The target is a beta-xylosidase from Actinomycetes, possibly just one domain of it.

Target sequence: MDRRARLWLEMSRSYHQKKDSLAALQTLQRATDISEESMRCHPLSRGIAGELVARGGRLVERDARSLATRLGLIV

Starting nanobody, numbered sequentially along the chain: QVQLQESGGGLVQAGGSLRLSCAASGSLSSNNFMGWYRQAPGKEREFVATIPYGGHSFYADSVKGRFTISRDNAKNTVYLQMNSLKPEDTAVYYCAVLTFPLGSGGRAYDYWGQGTQVTVSS

Here is the predicted structure of the unmutated complex.
Amino acid sequence: MDRRARLWLEMSRSYHQKKDSLAALQTLQRATDISEESMRCHPLSRGIAGELVARGGRLVERDARSLATRLGLIV
Amino acid sequence: QVQLQESGGGLVQAGGSLRLSCAASGSLSSNNFMGWYRQAPGKEREFVATIPYGGHSFYADSVKGRFTISRDNAKNTVYLQMNSLKPEDTAVYYCAVLTFPLGSGGRAYDYWGQGTQVTVSS
């Protein structure tokens, strides 16, 4: 995995743990832009995207669904 | 378009402090990350710190505890307070803004400053 993509994924995990859904979404979008294939296969990225769709709230819902589709999740 | 204007670089002795500033102008939505990267001669550009519009900052391990990123959202300006500077902190420091335009399909766009030199002498 590209080191830059891993950094943004780790950021996304941190923001998700703090319940900052917007920052978690945005950092995961950035990681996916750098290395979409790695993010499609990675359990952490798929887990965060699924949780953002289910519990991220109205502010992020549209973009979280779009990201989940990019990652191959059924939402 | 976003334009970035950096300032605050210079020469400082080891153990000293510097404060970098970067003002963003142009069409900038509130959904952005502002951050700092650096590049020493002969090395790849490396991440230093980033801060979202409203939320917690994130730091490279090499600068944690010594550097502090902050932002003034009213001025669209990001700061980097660099304390306890070491010769290995010598680099060109670049301001960067990462944006997330509505309707972009989730694609992020980034803008870069021209860099400011920080030189730490022993």

No experiment stands behind what follows: the structures and binding outcomes are all computed predictions.

## Variant 1: His56Ser

Put simply, His56Ser is predicted to make this binder stick to the target more tightly. In the binder's CDR2 loop, His56 makes a backbone hydrogen bond to target Tyr15 and rests against target Lys18. Serine keeps the hydrogen bond and gives up the lysine contact. Losing a contact is no obvious advantage, but a small polar group may sit more comfortably than a ring beside the charged lysine. This variant becomes the current lead.

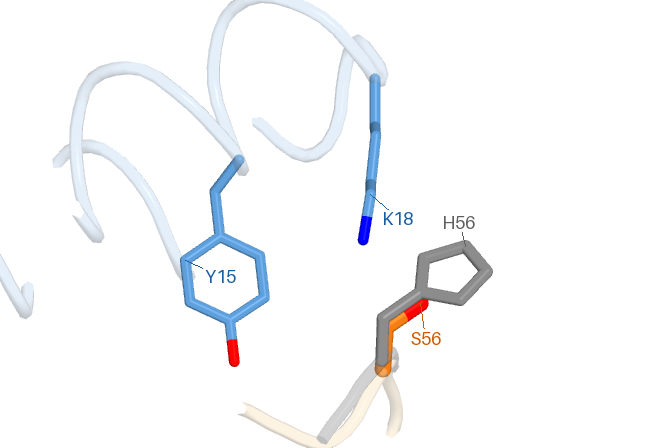
His56Ser beside target Tyr15 and Lys18, with the old side chain in gray, the new one in orange and target residues in blue. These views use one predicted model apiece and draw its polar contacts as dashes; some don't hold up in repeat predictions, and the text doesn't count them.

## Variant 2: Ser56Trp

The Ser56Trp variant is predicted to leave the binder less able to bind the target. The backbone hydrogen bond to target Tyr15 survives, and tryptophan restores contact with target Lys18. Both rings tried here touch that lysine and both trail serine, which suggests that bulk is unhelpful at this spot. Ser56 stays.

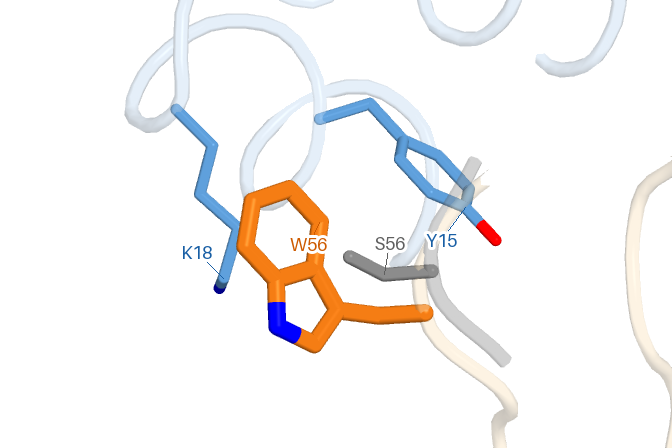
Ser56Trp with target Tyr15 and Lys18.

## Variant 3: Leu98Glu

What Leu98Glu does to predicted binding, relative to the current lead, is reduce it sharply. Leu98, in CDR3, lies against target Trp8 and Arg30, and glutamate touches the same residues. Other contacts shift, with binder Phe47 losing its hold on target Met11.

An acid next to an arginine might look attractive, but no salt bridge appears. The likely cost is partly burying a charge against tryptophan, stripping it of water without compensation. Leucine is kept.

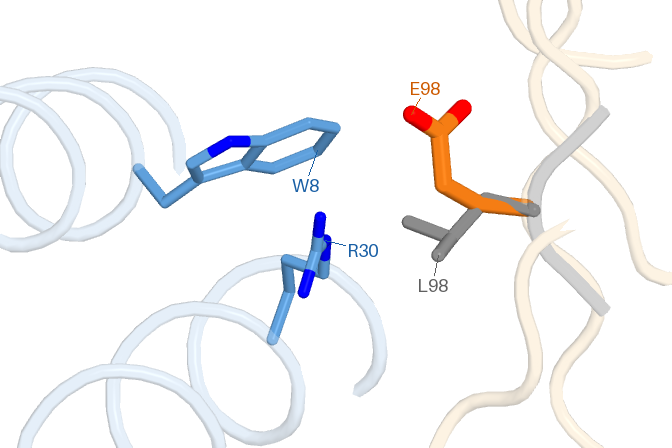
Leu98Glu with target Trp8 and Arg30.

## Variant 4: Phe58Tyr

In the models, Phe58Tyr appears to boost binding. In the current lead, this CDR2 phenylalanine contacts only target Met11. Tyrosine keeps that contact and also lies against target Ser14, while elsewhere binder Glu44 gains a salt bridge to target Arg3. The ring still covers the methionine, and its hydroxyl may suit the more polar surroundings, though it makes no evident hydrogen bond to the target. Tyr58 joins Ser56 in the current lead.

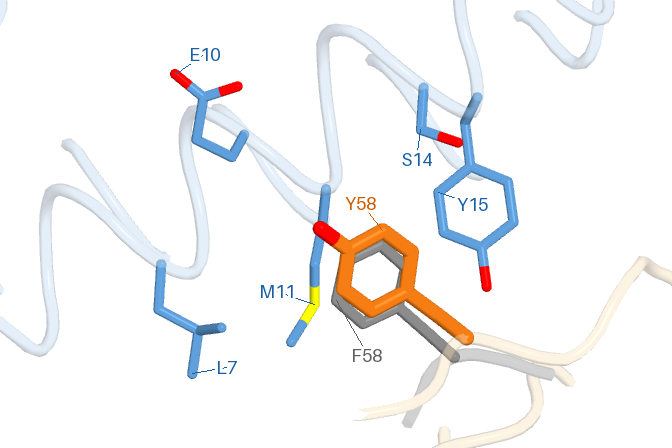
Phe58Tyr with target Leu7, Glu10, Met11, Ser14 and Tyr15.

## Variant 5: Leu98Val

Leu98Val is expected to leave the binder sticking to the target about as well as before. Valine is shorter than leucine but still reaches target Trp8 and Arg30. Binder Phe33 and Phe100 pick up contacts with that tryptophan and arginine respectively, while binder Asn31 loses a hydrogen bond to target Gln26. Set beside the glutamate result, this suggests that being nonpolar matters more here than exact size. The current lead keeps Leu98.

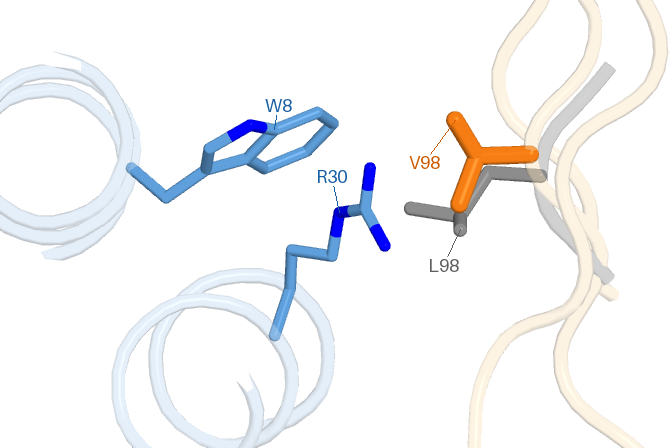
Leu98Val with target Trp8 and Arg30.

## Variant 6: Phe100Ser

The Phe100Ser variant comes out of the calculation less able to bind. The CDR3 ring rests on target Gln26, and serine trades that contact for a hydrogen bond to target Gln29. Further along the loop, binder Leu102 meets target Leu22 and Leu59, and the backbone of binder Gly103 bonds to target Asp63. These additions apparently cannot make up for a broad ring lying against the helix. Phe100 stays.

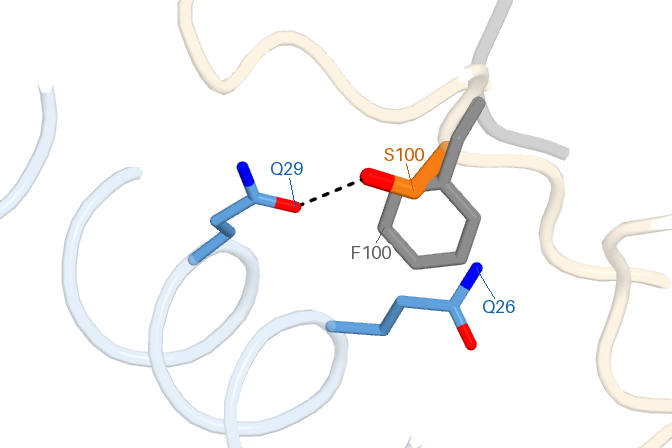
Phe100Ser with target Gln26 and Gln29.

## Variant 7: Asp110Arg

The effect of Asp110Arg on predicted binding is a large drop. Asp110, in CDR3, forms a salt bridge with target Arg30. After the replacement, the model cannot place the binder with confidence, so there are no reliable new contacts to describe. The plausible cause is that an attractive pair has become two positive charges facing each other. The replacement is discarded.

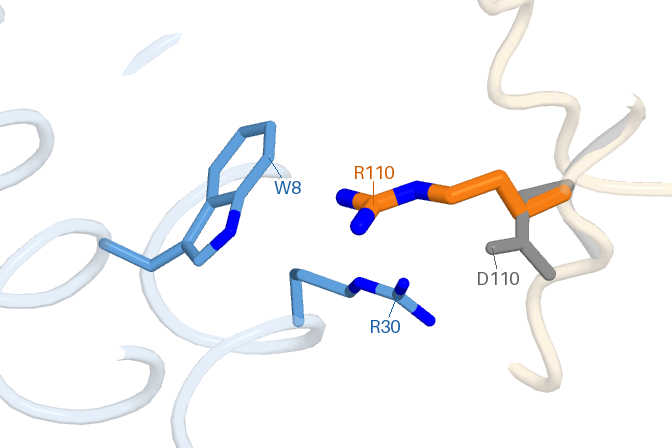
Asp110Arg near target Trp8 and Arg30, with the variant laid onto the earlier design's pose.

## Variant 8: Ala108Ser

By the computed comparison, Ala108Ser appears to strengthen binding. Ala108, in CDR3, makes a backbone hydrogen bond to target Asp33. Serine preserves it and adds side-chain hydrogen bonds to target Arg30 and Asp33. A hydroxyl can both donate and accept, so it suits a spot between opposite charges while adding little bulk.

Elsewhere, binder Arg107 gains a salt bridge to target Glu36, and binder Ser56 gains a hydrogen bond to target Lys18. The current lead now carries Ser56, Tyr58 and Ser108.

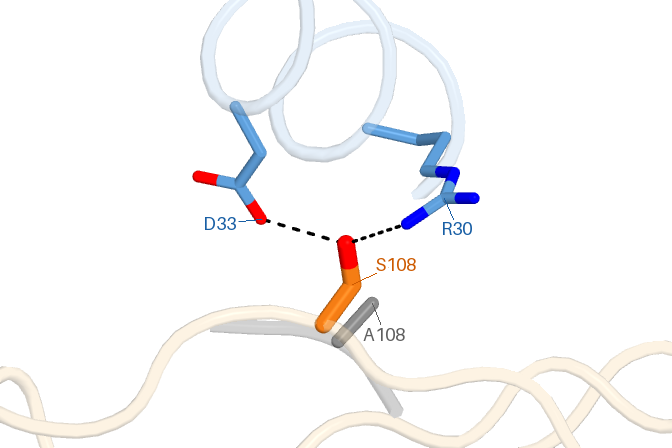
Ala108Ser with target Arg30 and Asp33.

## Variant 9: Phe100Leu

Phe100Leu is predicted to make the binder stick less tightly. In the current lead, Phe100 spans target Gln26 and Gln29, whereas leucine reaches only Gln26. The salt bridge from binder Arg107 to target Glu36 disappears too, as does the hydrogen bond from binder Ser108 to target Arg30. Hydrophobicity alone seems insufficient: the ring's reach and flat face may help seat the rest of CDR3. Phenylalanine remains.

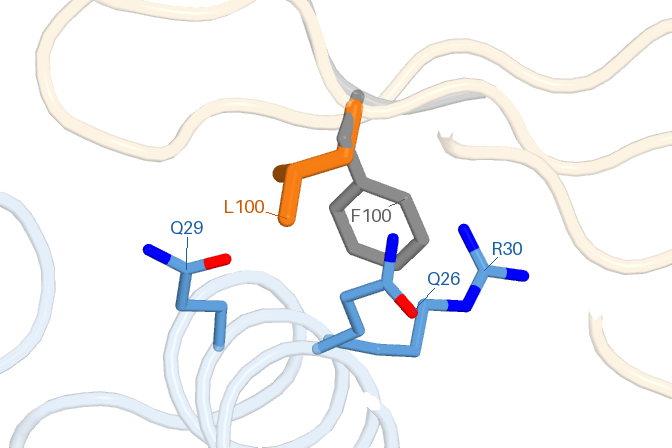
Phe100Leu with target Gln26, Gln29 and Arg30.

## Variant 10: Phe100Ser on the newer lead

With Ser108 now present, the Phe100Ser variant is modelled as far less able to bind. Where the ring lay across target Gln26 and Gln29, serine touches the first and hydrogen-bonds to the second. Binder Leu102 and Gly103 again find new partners, but binder Arg107 loses its salt bridges to target Asp33 and Glu36, and binder Ser56 loses its bond to target Lys18. The penalty may be larger this time because there is a richer polar network to disturb. The current lead stands.

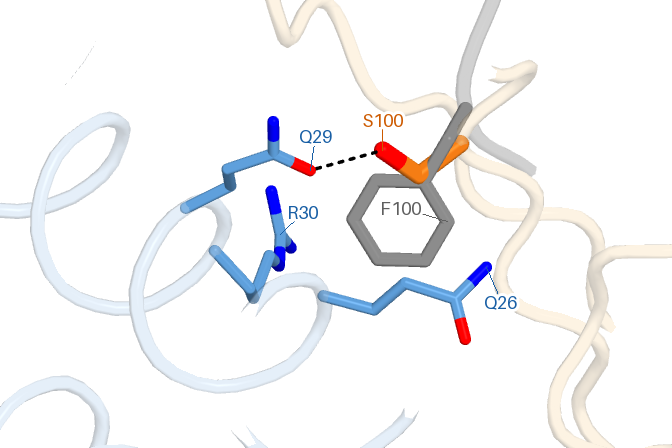
Phe100Ser with target Gln26, Gln29 and Arg30.

## Variant 11: Leu98Ile

What Leu98Ile does to computed binding is essentially nothing. Isoleucine sits against target Trp8 and Arg30 as leucine does, while binder Phe33 gains contact with that tryptophan and binder Asp110 nestles against the arginine. Leucine, valine and isoleucine all fare similarly, so the site seems to accept aliphatic side chains of different shapes. Leu98 is retained.

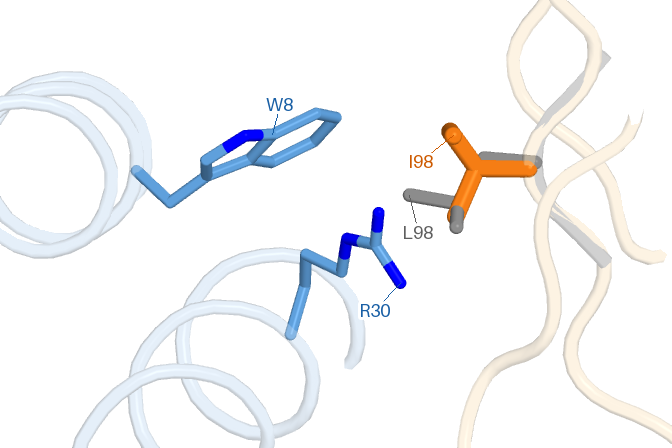
Leu98Ile with target Trp8 and Arg30.

## Variant 12: Gly54Glu

In the predictions, Gly54Glu appears to be neutral. This CDR2 position only grazes target Asp20, whether it holds glycine or glutamate. Binder Ser56 loses its hydrogen bond to target Lys18 without a clear cost. The new acid probably stays in solvent, where a like charge nearby matters little. The replacement is not carried forward.

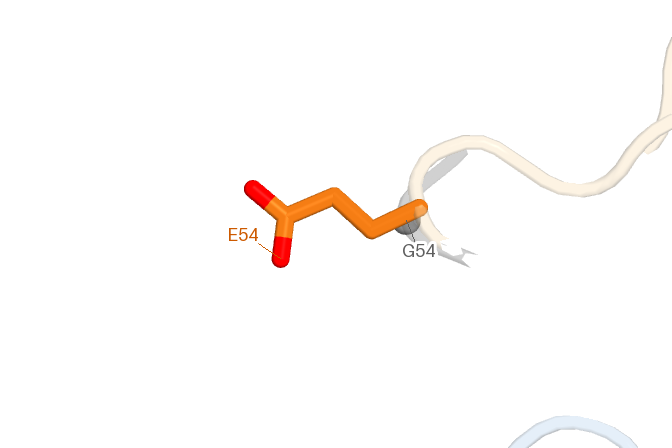
Gly54Glu, with no target residue close enough to be drawn.

## Variant 13: Gly55His

Gly55His is expected to make the binder stick much less tightly. Gly55, also in CDR2, only brushes target Asp20. Histidine hydrogen-bonds to that aspartate and presses against it and against target Leu22 and Ala23. Meanwhile, binder Phe33 loses target Tyr15 and picks up target Trp8.

The added contacts look helpful in isolation, but the ring may wedge the loop away from its preferred position, or the turn may need glycine's backbone flexibility. Gly55 stays.

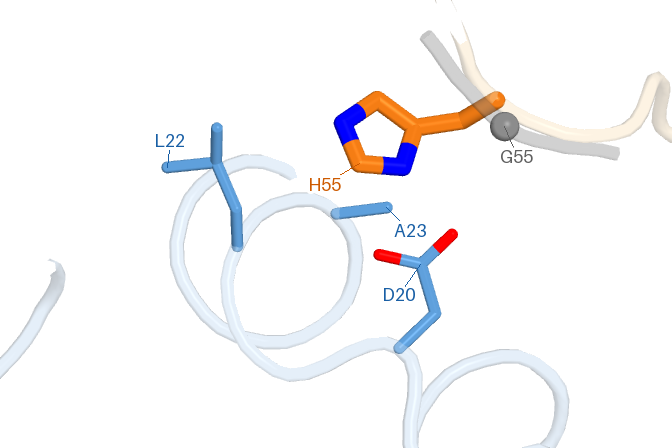
Gly55His with target Asp20, Leu22 and Ala23.

## Variant 14: Phe33Leu

The Phe33Leu variant is predicted to be less able to bind the target. Phe33, in CDR1, fits among target Tyr15, Ala23, Gln26 and Thr27. Leucine keeps only Gln26 from that set and now touches target Trp8. Binder Pro52 gains contact with target Ala23, and the backbone of binder Gly106 bonds to target Arg70, but the smaller side chain probably leaves the site poorly filled. The current lead is unchanged.

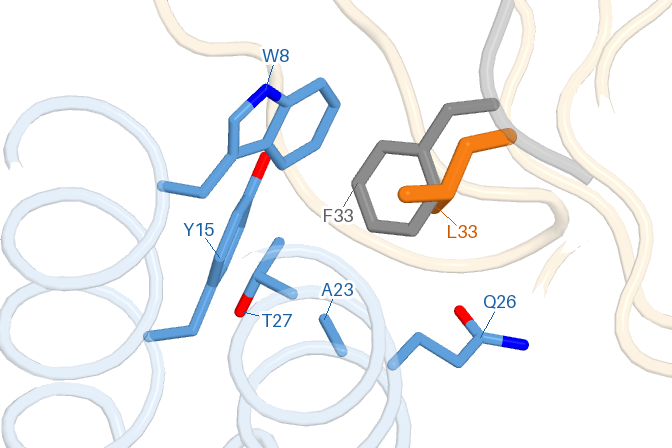
Phe33Leu with target Trp8, Tyr15, Ala23, Gln26 and Thr27.

## Variant 15: Ser108Gln

Relative to the current lead, Ser108Gln reduces predicted binding. Glutamine still hydrogen-bonds to target Asp33 and reaches the backbone of target Gln29. However, serine's backbone bond to Asp33 is gone, and its bond to target Arg30 becomes simple contact. Binder Arg107 loses its salt bridges to target Asp33 and Glu36, and binder Ser56 lets go of target Lys18.

Binder Leu102 and Gly103 make the same new contacts seen in the first Phe100Ser variant, suggesting that the longer side chain shifts CDR3. Ser108 is kept.

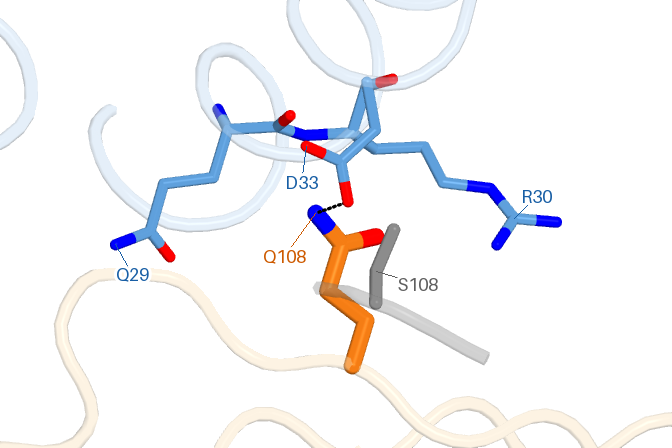
Ser108Gln with target Gln29, Arg30 and Asp33.

## Variant 16: Tyr109Glu

As modelled, Tyr109Glu appears to leave binding about where it was. Although this CDR3 position lies between binder Ser108 and Asp110, neither tyrosine nor glutamate makes lasting contact with the target. The side chain probably points away from the interface, which would explain why such a large chemical change is tolerated. Tyr109 stays.

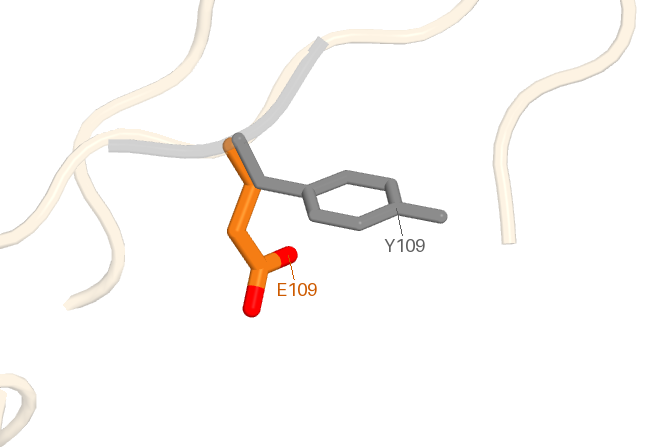
Tyr109Glu, with no target residue close enough to be drawn.

## Variant 17: Phe33Tyr

Put simply, Phe33Tyr is predicted to loosen the binder's grip severely. Tyrosine keeps contact with target Ala23 and Gln26 and adds a hydrogen bond to the glutamine, but it loses target Tyr15 and Thr27. The links from binder Ser56 to target Lys18 and from binder Arg107 to target Glu36 also break.

The same replacement is favored at position 58, but here the hydroxyl probably forces the ring out of a snug fit. With leucine also falling short, the site seems closely matched to phenylalanine, which remains.

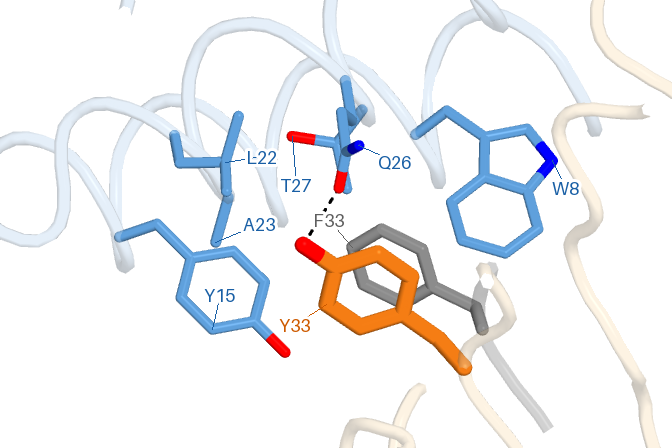
Phe33Tyr with target Trp8, Tyr15, Leu22, Ala23, Gln26 and Thr27.

## Variant 18: Ser104His

The Ser104His variant is expected to be about as able to bind as the current lead. Neither side chain at this CDR3 position engages the target consistently, so the extra bulk presumably has room in solvent. The replacement is not adopted.

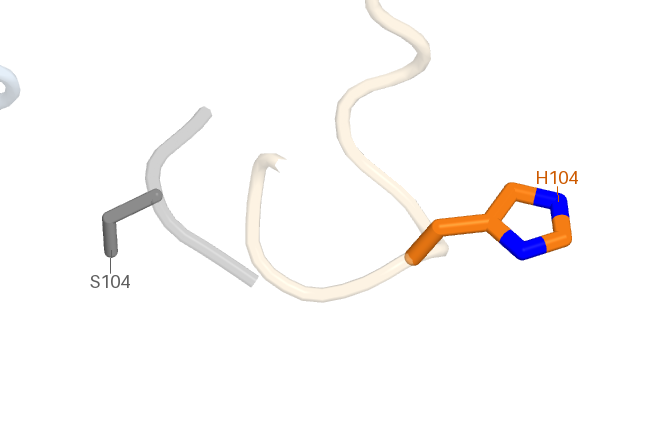
Ser104His, with the old binder laid onto the new pose and no target residue close enough to be drawn.

## The final design

The best design overall carries His56Ser, Phe58Tyr and Ala108Ser. It is predicted to bind far better than the starting nanobody, and its interface is modelled with confidence.

Final sequence: QVQLQESGGGLVQAGGSLRLSCAASGSLSSNNFMGWYRQAPGKEREFVATIPYGGSSYYADSVKGRFTISRDNAKNTVYLQMNSLKPEDTAVYYCAVLTFPLGSGGRSYDYWGQGTQVTVSS

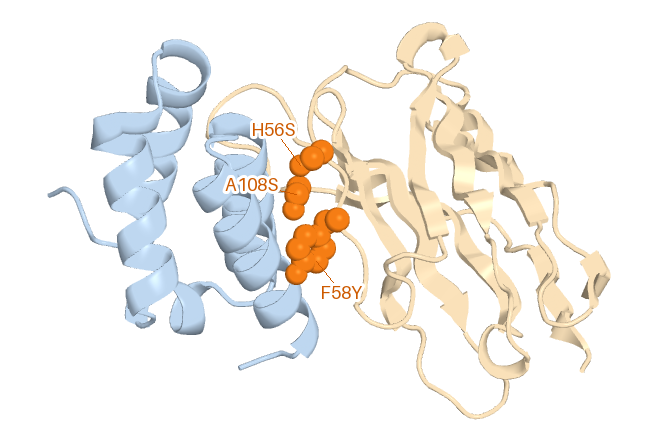
The whole final complex, with the target in pale blue, the binder in pale orange and the side chains that differ from the start as orange spheres.

## What this target wants

The predictions favor a closely fitted nonpolar center. Binder position 33 does best with phenylalanine among target Tyr15, Ala23, Gln26 and Thr27, and position 100 with phenylalanine across target Gln26 and Gln29. Position 98 accepts leucine, valine or isoleucine against target Trp8 and Arg30. Tyrosine is preferred at 58, over target Met11 and Ser14. Binder Phe47, Thr50 and Pro52, never varied here, complete the packing on target Leu7, Met11 and Tyr15.

Around that center, the models favor compact polar groups and complementary charges: serine at 56 beside target Tyr15 and Lys18, serine at 108 between target Arg30 and Asp33, and aspartate at 110 facing Arg30. The untested binder Arg107 pairs with target Asp33 and Glu36, though it also sits near the like-charged target Arg70.

The predictions argue against glutamate at 98, arginine at 110, a hydroxyl on the ring at 33, smaller side chains at 33 or 100, and added bulk at 55, 56 or 108. Positions 54, 104 and 109 tolerate the replacements tried but gain nothing from them. Throughout, a new contact tends to be favored only when the existing fit survives it.